Client: The target is a PIN domain-containing protein from Bacteroidota: MDRIFVDTDVIIDLLIDRKPFSDQAAIILSLSEYGNFKVYVSALTFANCYYILRKFSSHQKVISKLVQLSQIVEIMNVTKESILYSLHSSFKDFEDSIQHETAKSDTQIKLLITRNIKDYRKSNLSILSPEDYLKSL

The starting minibinder is: MEAEKVAEYKKRAERLARQYENGEITIKEAVEGVLEVIREMRRDGIPTEDIDEILQILHALLADSRAAKLSLNSDDQ

Modelled complex:
Amino acid sequence: MDRIFVDTDVIIDLLIDRKPFSDQAAIILSLSEYGNFKVYVSALTFANCYYILRKFSSHQKVISKLVQLSQIVEIMNVTKESILYSLHSSFKDFEDSIQHETAKSDTQIKLLITRNIKDYRKSNLSILSPEDYLKSL
Amino acid sequence: MEAEKVAEYKKRAERLARQYENGEITIKEAVEGVLEVIREMRRDGIPTEDIDEILQILHALLADSRAAKLSLNSDDQ
């Protein structure tokens, strides 16, 4: 079973229903429910989702959605090593470096799904947009 | 000729969705069938925008999944 890492932007698109990206993200996560592949996200994604979603809804509703998300995806630790590496990396965006290092910590993850493909151009992982991934199935 | 191919692919995907709705096949069978339509369309070189039509059918087929209910808006219906 393939292991794919899904970046925060894709999860946010789903949670706030940003069309057309939310439809794409919903398909990807729904397909993981049927055993086609397994979706991995970082622990940092959950913190960022909470912060962003609180602009739109109550604590209780946001936590309820994050509980539901946690039942669908695998949550990966953000380690001291990934932080320290990212403080010295060539990535322009510190958070993207952390996401990249987190995805790399599992050698079975070969694919990172994001709308910010340009931010990961130096990666050894395969980097696809949600749209490109779905059309490659 | 291209439009005829796309129409046939779309009819096939729609038929799979109806078979699921009618209880003739499982959700897993319907999803797998629609994914195979997408693979055939890709092999035929069908333009991206026509594959989007099949993805919309797949999205509708998956409406009862846990992931489809994750958005903040899904609780407001």

All structures and outcomes here are computed, and no experiment supports them. How does the first round go, with binder mutations T48D/L62Q/S65Q/N73H?

Consultant: It ranks far lower than the start. Binder D48 forms a salt bridge with target K135 but loses the backbone hydrogen bond. Binder Q65 and H73 give up hydrogen bonds to target S30 and D17, respectively. Binder Q62 bonds to target S30, yet places a polar amide against target I27 and Y34. No single mutation can be blamed.

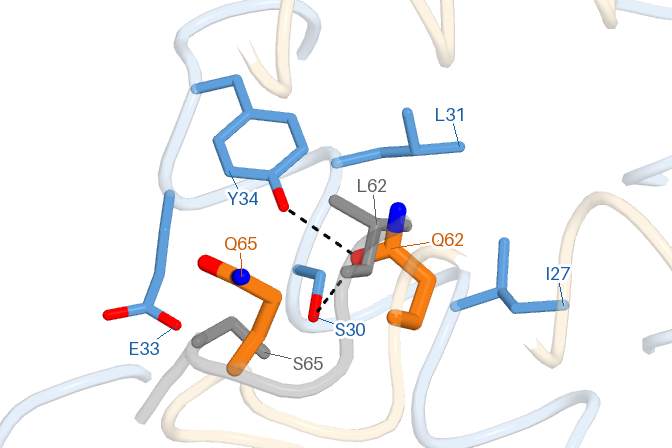
L62Q/S65Q near target I27, S30 and Y34, with old side chains gray, new ones orange and target residues blue. The close-ups each come from a single predicted structure, whose polar contacts are dashed; a bond that most other predictions lack is treated as absent in the text.

Client: What about L62H alone?

Consultant: It is predicted to bind much more weakly. Histidine keeps leucine's neighbors, target I27, S30 and Y34, and adds a hydrogen bond to the tyrosine. That bond apparently cannot compensate for putting a polar ring on a largely hydrophobic patch.

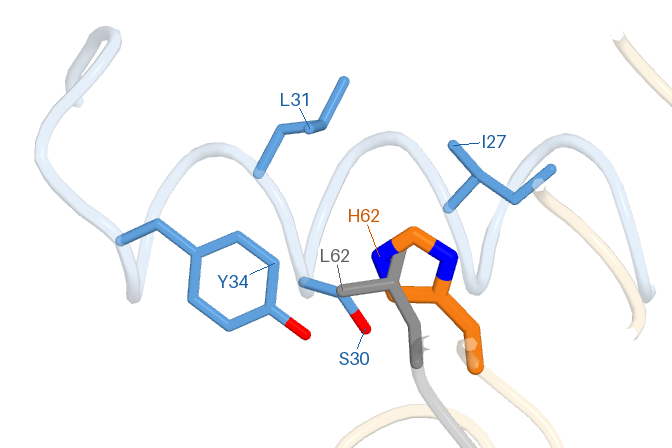
L62H beside target I27, S30, L31 and Y34.

Client: And K28E/A67L?

Consultant: The pair ranks much lower. Binder E28 rests on target Y34, which lysine only grazes. Binder L67 reaches beyond target L29 and S30 to I72, while binder L70 loses its contact with that isoleucine. Crowding is plausible, though neither mutation is isolated.

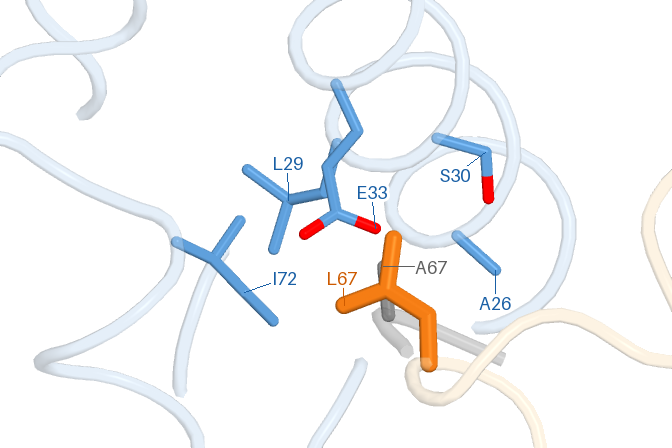
A67L among target L29, S30, E33 and I72.

Client: What does L72N do?

Consultant: The ranking is about level, so the start remains the best design so far. Asparagine loses leucine's packing against target L53, S57 and K61, along with its backbone hydrogen bonds. Binder L70 picks up contacts with target L15 and K65, which may compensate.

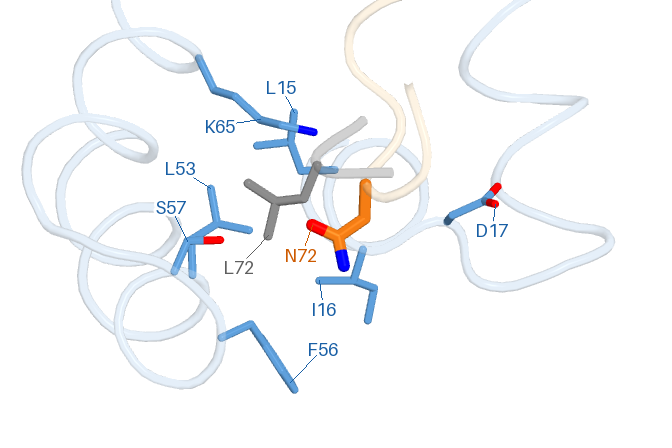
L72N near target L15, L53, S57 and K65.

Client: How does K28L/Q56H fare?

Consultant: It is a poorer predicted binder. Binder L28 gains packing against target Y34, while position 56 has no lasting contact either way. Binder R39 and R42 lose some of their hold on target L137 and K135, perhaps outweighing the gain.

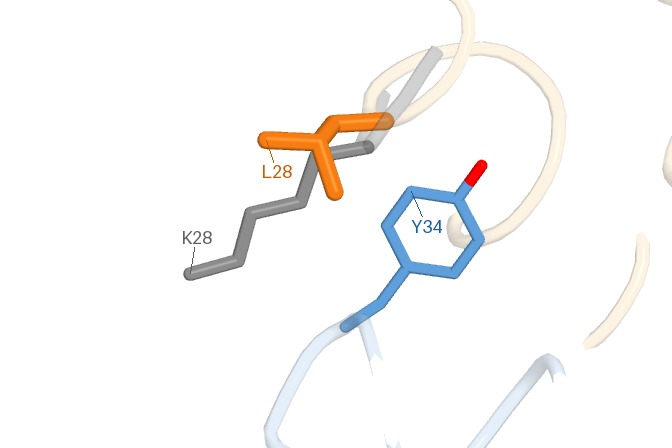
K28L beside target Y34.

Client: What happens with I27Y?

Consultant: Predicted binding is much weaker. Tyrosine still lies against target Y34 and adds a hydrogen bond, but backbone bonds to target K135 and E33 disappear elsewhere. The larger ring may shift how the binder sits.

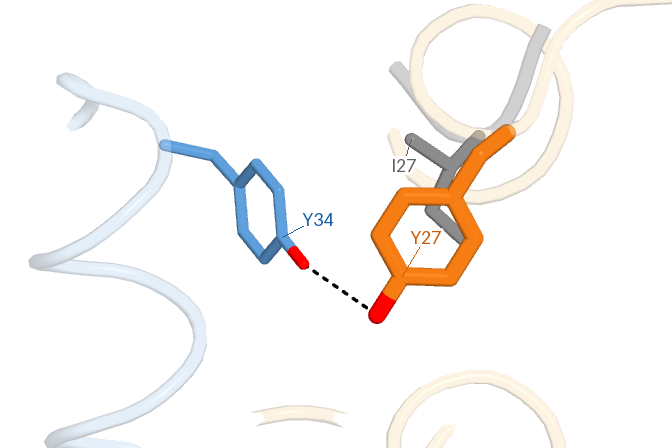
I27Y beside target Y34.

Client: And L70E/N73T?

Consultant: That ranks far lower, and the variant cannot be placed reliably on the target. In the start, binder L70 nestles among target L14, Q68, L69 and I72, while binder N73 hydrogen-bonds to target D17. Burying a charge in that mostly nonpolar pocket is probably costly, though the second mutation may contribute.

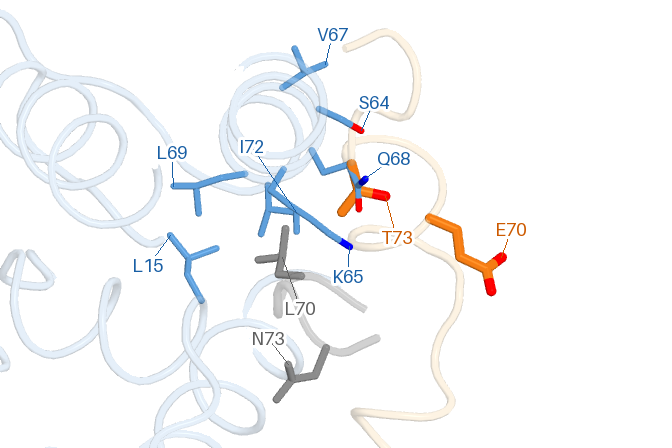
L70E/N73T overlaid on the earlier design's pose, near target K65, Q68, L69 and I72.

Client: How about A67M by itself?

Consultant: It is a much poorer predicted binder. Methionine adds target A26, E33 and I72 to alanine's contacts, but distant binder R39 and T48 lose hydrogen bonds to target L137 and K135. Bulk here may lever the other end of the interface away.

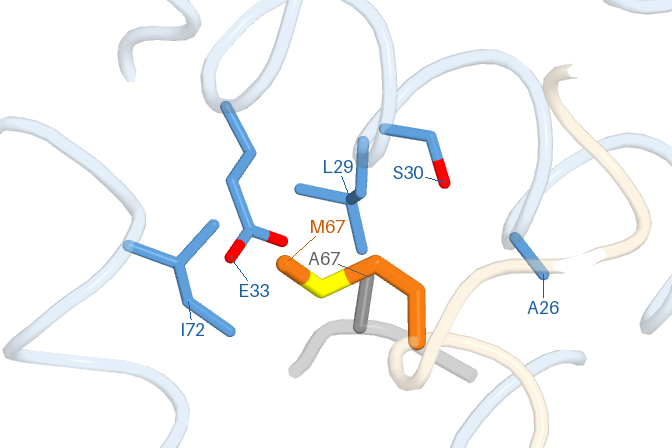
A67M among target A26, L29, S30, E33 and I72.

Client: What comes of L55N/H59N/A67V/D76E?

Consultant: The design ranks much lower. Binder N55 lets go of target L134 and K135, and binder N59 loses histidine's hydrogen bond to target D23. Binder V67 touches more of the target than alanine does, and position 76 stays unengaged. The losses could explain the drop, as could crowding at 67.

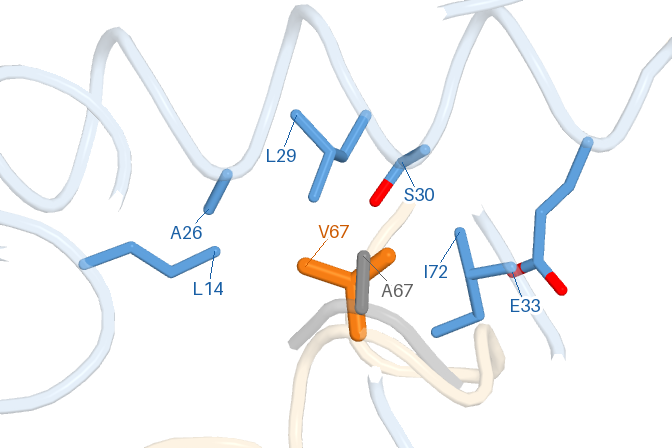
A67V near target L14, A26, L29, S30 and I72.

Client: And L35A/L55A?

Consultant: It is predicted to bind far more weakly. Binder L35 covers target L137, and binder L55 covers target L134 and K135; neither alanine keeps those contacts. The target's C-terminal patch seems to need longer nonpolar side chains.

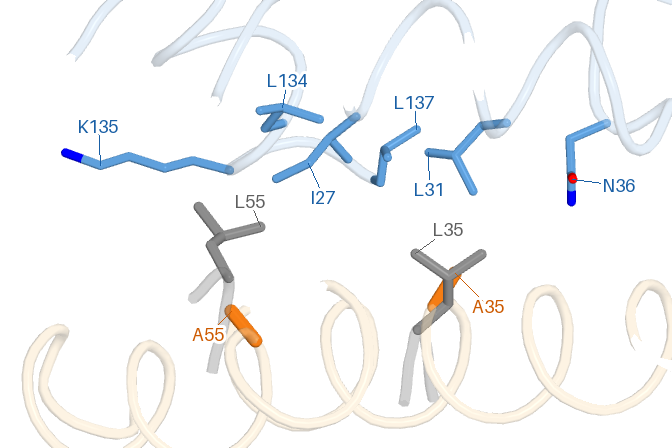
L35A/L55A near target L134, K135 and L137.

Client: Where does L62V/S71W land?

Consultant: It roughly ties with the start and is not kept. Binder V62 loses target I27 but retains S30 and Y34. Binder W71 trades serine's backbone bond to target K65 for packing against target L15 and D17. An aliphatic replacement at 62 may be tolerable, unless tryptophan masks its cost.

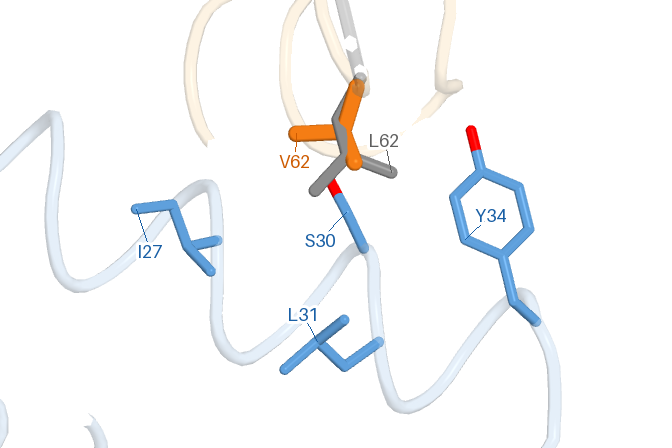
L62V beside target I27, S30 and Y34.

Client: What about L58I?

Consultant: It ranks lower. Leucine sits against target I27, whereas isoleucine only brushes it. They are equal in size, so branching closer to the backbone probably spoils the fit.

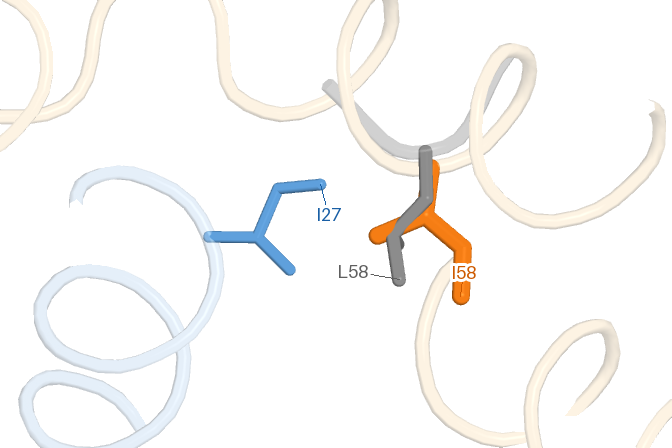
L58I beside target I27.

Client: And Q56Y/K69T?

Consultant: Predicted binding is weaker. Binder T69 keeps the backbone hydrogen bond to target K65, and position 56 still has no stable partner. The contacts leave this result unexplained.

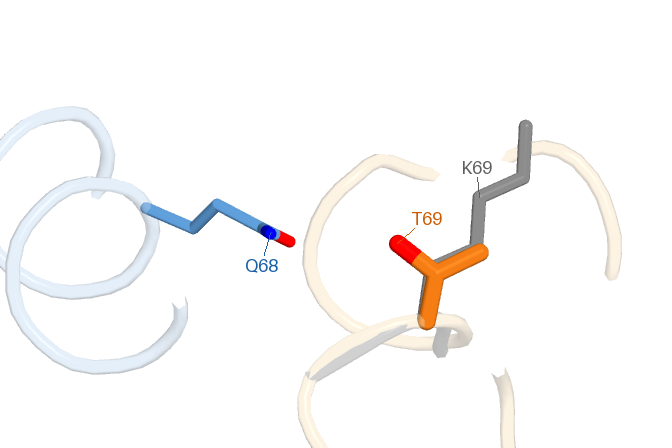
K69T near target Q68.

Client: How does I27A/L35M/L55R/K69I do?

Consultant: It ranks far lower. Binder A27 still meets target Y34, but binder M35 switches from target L137 to L31, and binder I69 loses the bond to target K65. Binder R55 replaces leucine's packing with a hydrogen bond to the backbone of target K135. Uncovering the C-terminal patch again is a likely contributor.

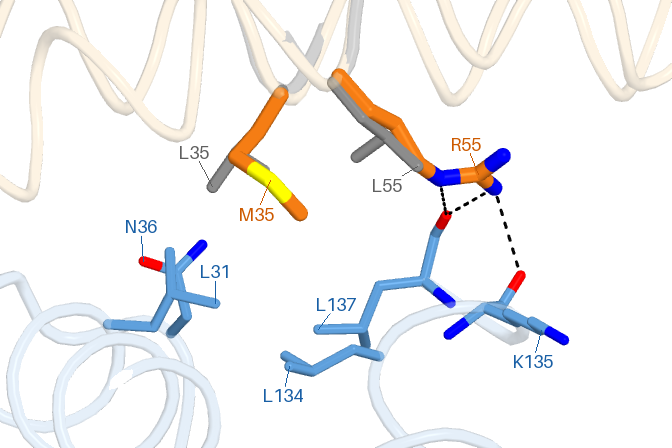
L35M/L55R near target L31, L134, K135 and L137, with the old binder overlaid on the new pose.

Client: What does T48S/I51L give?

Consultant: It is predicted to bind more tightly and becomes the best design so far. Binder S48 keeps the backbone bond to target K135 and exchanges threonine's packing for another hydrogen bond. Binder L51 lies against that lysine, which isoleucine hardly reaches. Lysine offers both polar groups and a greasy stem, so the mutations may complement each other.

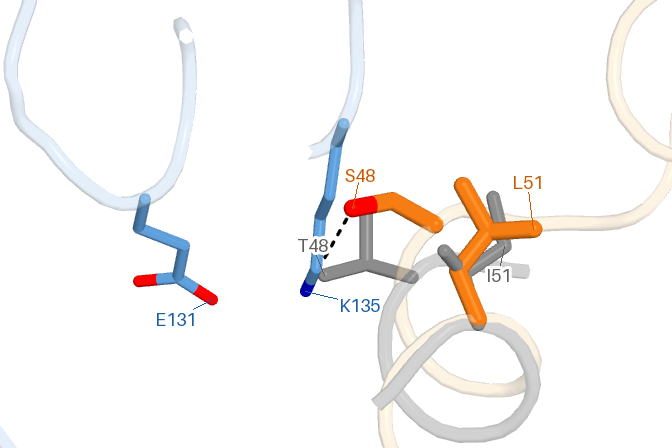
T48S/I51L near target E131 and K135.

Client: On that background, what about R66L?

Consultant: It ranks higher and is carried forward. Leucine gives up arginine's salt bridge to target E33 and hydrogen bond to target Q71. It keeps the backbone bond to target E33 and the packing against E33 and I72, while binder S65 gains contact with target Y34. Nonpolar fit apparently matters more than charge here, perhaps because pairing charges means stripping away water.

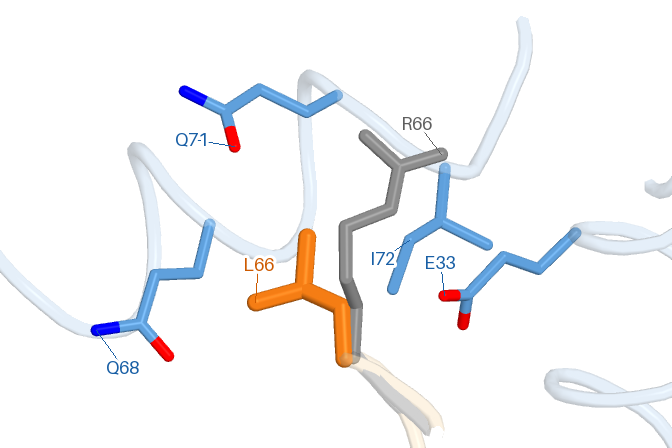
R66L beside target E33, Q71 and I72.

Client: And adding M1S/V31I/R42N/L61M?

Consultant: This is a better predicted binder, and all four mutations stay. Binder I31 settles against target L31 and Y34, where valine has only marginal contact. Binder N42 keeps arginine's bond to the backbone of target K135 but releases target S136. Positions 1 and 61 make no lasting contact before or after. The added packing is a plausible cause, but no round isolates it.

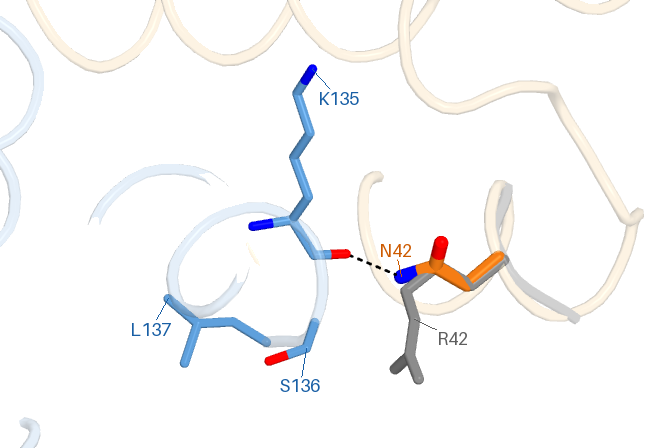
R42N near target K135, S136 and L137.

Client: How does L51P/L72V compare?

Consultant: It ranks far below the best design so far. Both positions lose their target contacts, and binder S48 and L55 each lose an interaction with target K135. Proline probably distorts the helix carrying them. Since L72N changes the ranking little, proline is the stronger suspect.

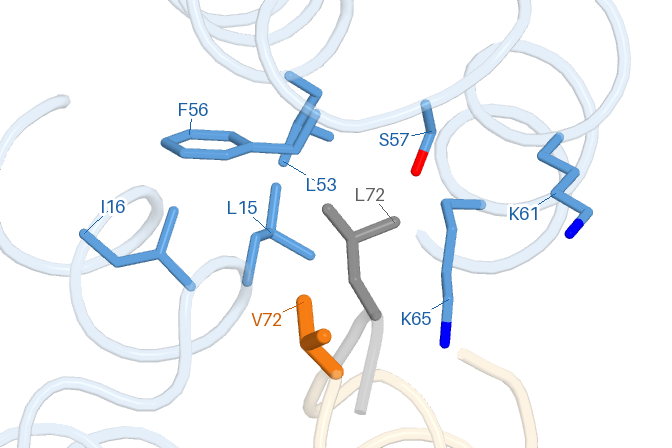
L72V near target L15, L53, S57 and K61.

Client: And L35A/I38V/L62F/L72P?

Consultant: It is predicted to bind much more weakly. Binder A35 loses target L137, although binder V38 now touches it. Binder F62 shifts from target I27 to L31, and binder P72 moves onto target L15, I16 and D17 without leucine's backbone bonds. The blame cannot be divided, but every variant replacing binder L35 ranks far lower.

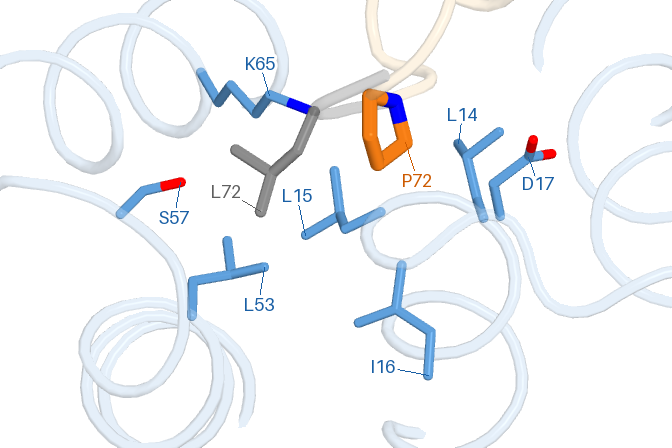
L72P near target L15, I16, D17 and L53.

Client: Which design is best overall?

Consultant: The one carrying M1S/V31I/R42N/T48S/I51L/L61M/R66L, which ranks far above the start and has a confidently predicted interface: SEAEKVAEYKKRAERLARQYENGEITIKEAIEGVLEVIREMNRDGIPSEDLDEILQILHAMLADSLAAKLSLNSDDQ

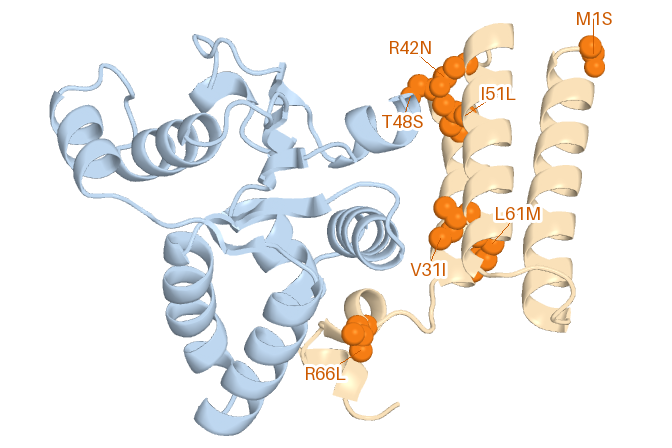
The final complex, with the target pale blue, the binder pale orange and side chains that differ from the start as orange spheres.

Client: What does this target want from a binder?

Consultant: The predictions favor well-fitted aliphatic side chains. Binder I27, I31, L58 and L62 cover the target helix bearing I27, L31 and Y34. Binder L66 and L70 gather around target I72, with a small alanine at binder 67. Binder L35, L51 and L55 cover target L134, K135 and L137.

Polar partners center on target K135, which takes hydrogen bonds from binder N42 and S48 and a salt bridge from binder D52. Binder H59 also bonds to target D23. The binder loop at 71 and 72 looks more forgiving.

Single mutations argue against tyrosine at binder 27, isoleucine at 58, histidine at 62 and methionine at 67. Combined mutations suggest also avoiding charge at 70, proline at 51, shortening 35, and small or polar residues at 55. Overall, the predictions favor added contacts only where the rest of the interface stays seated.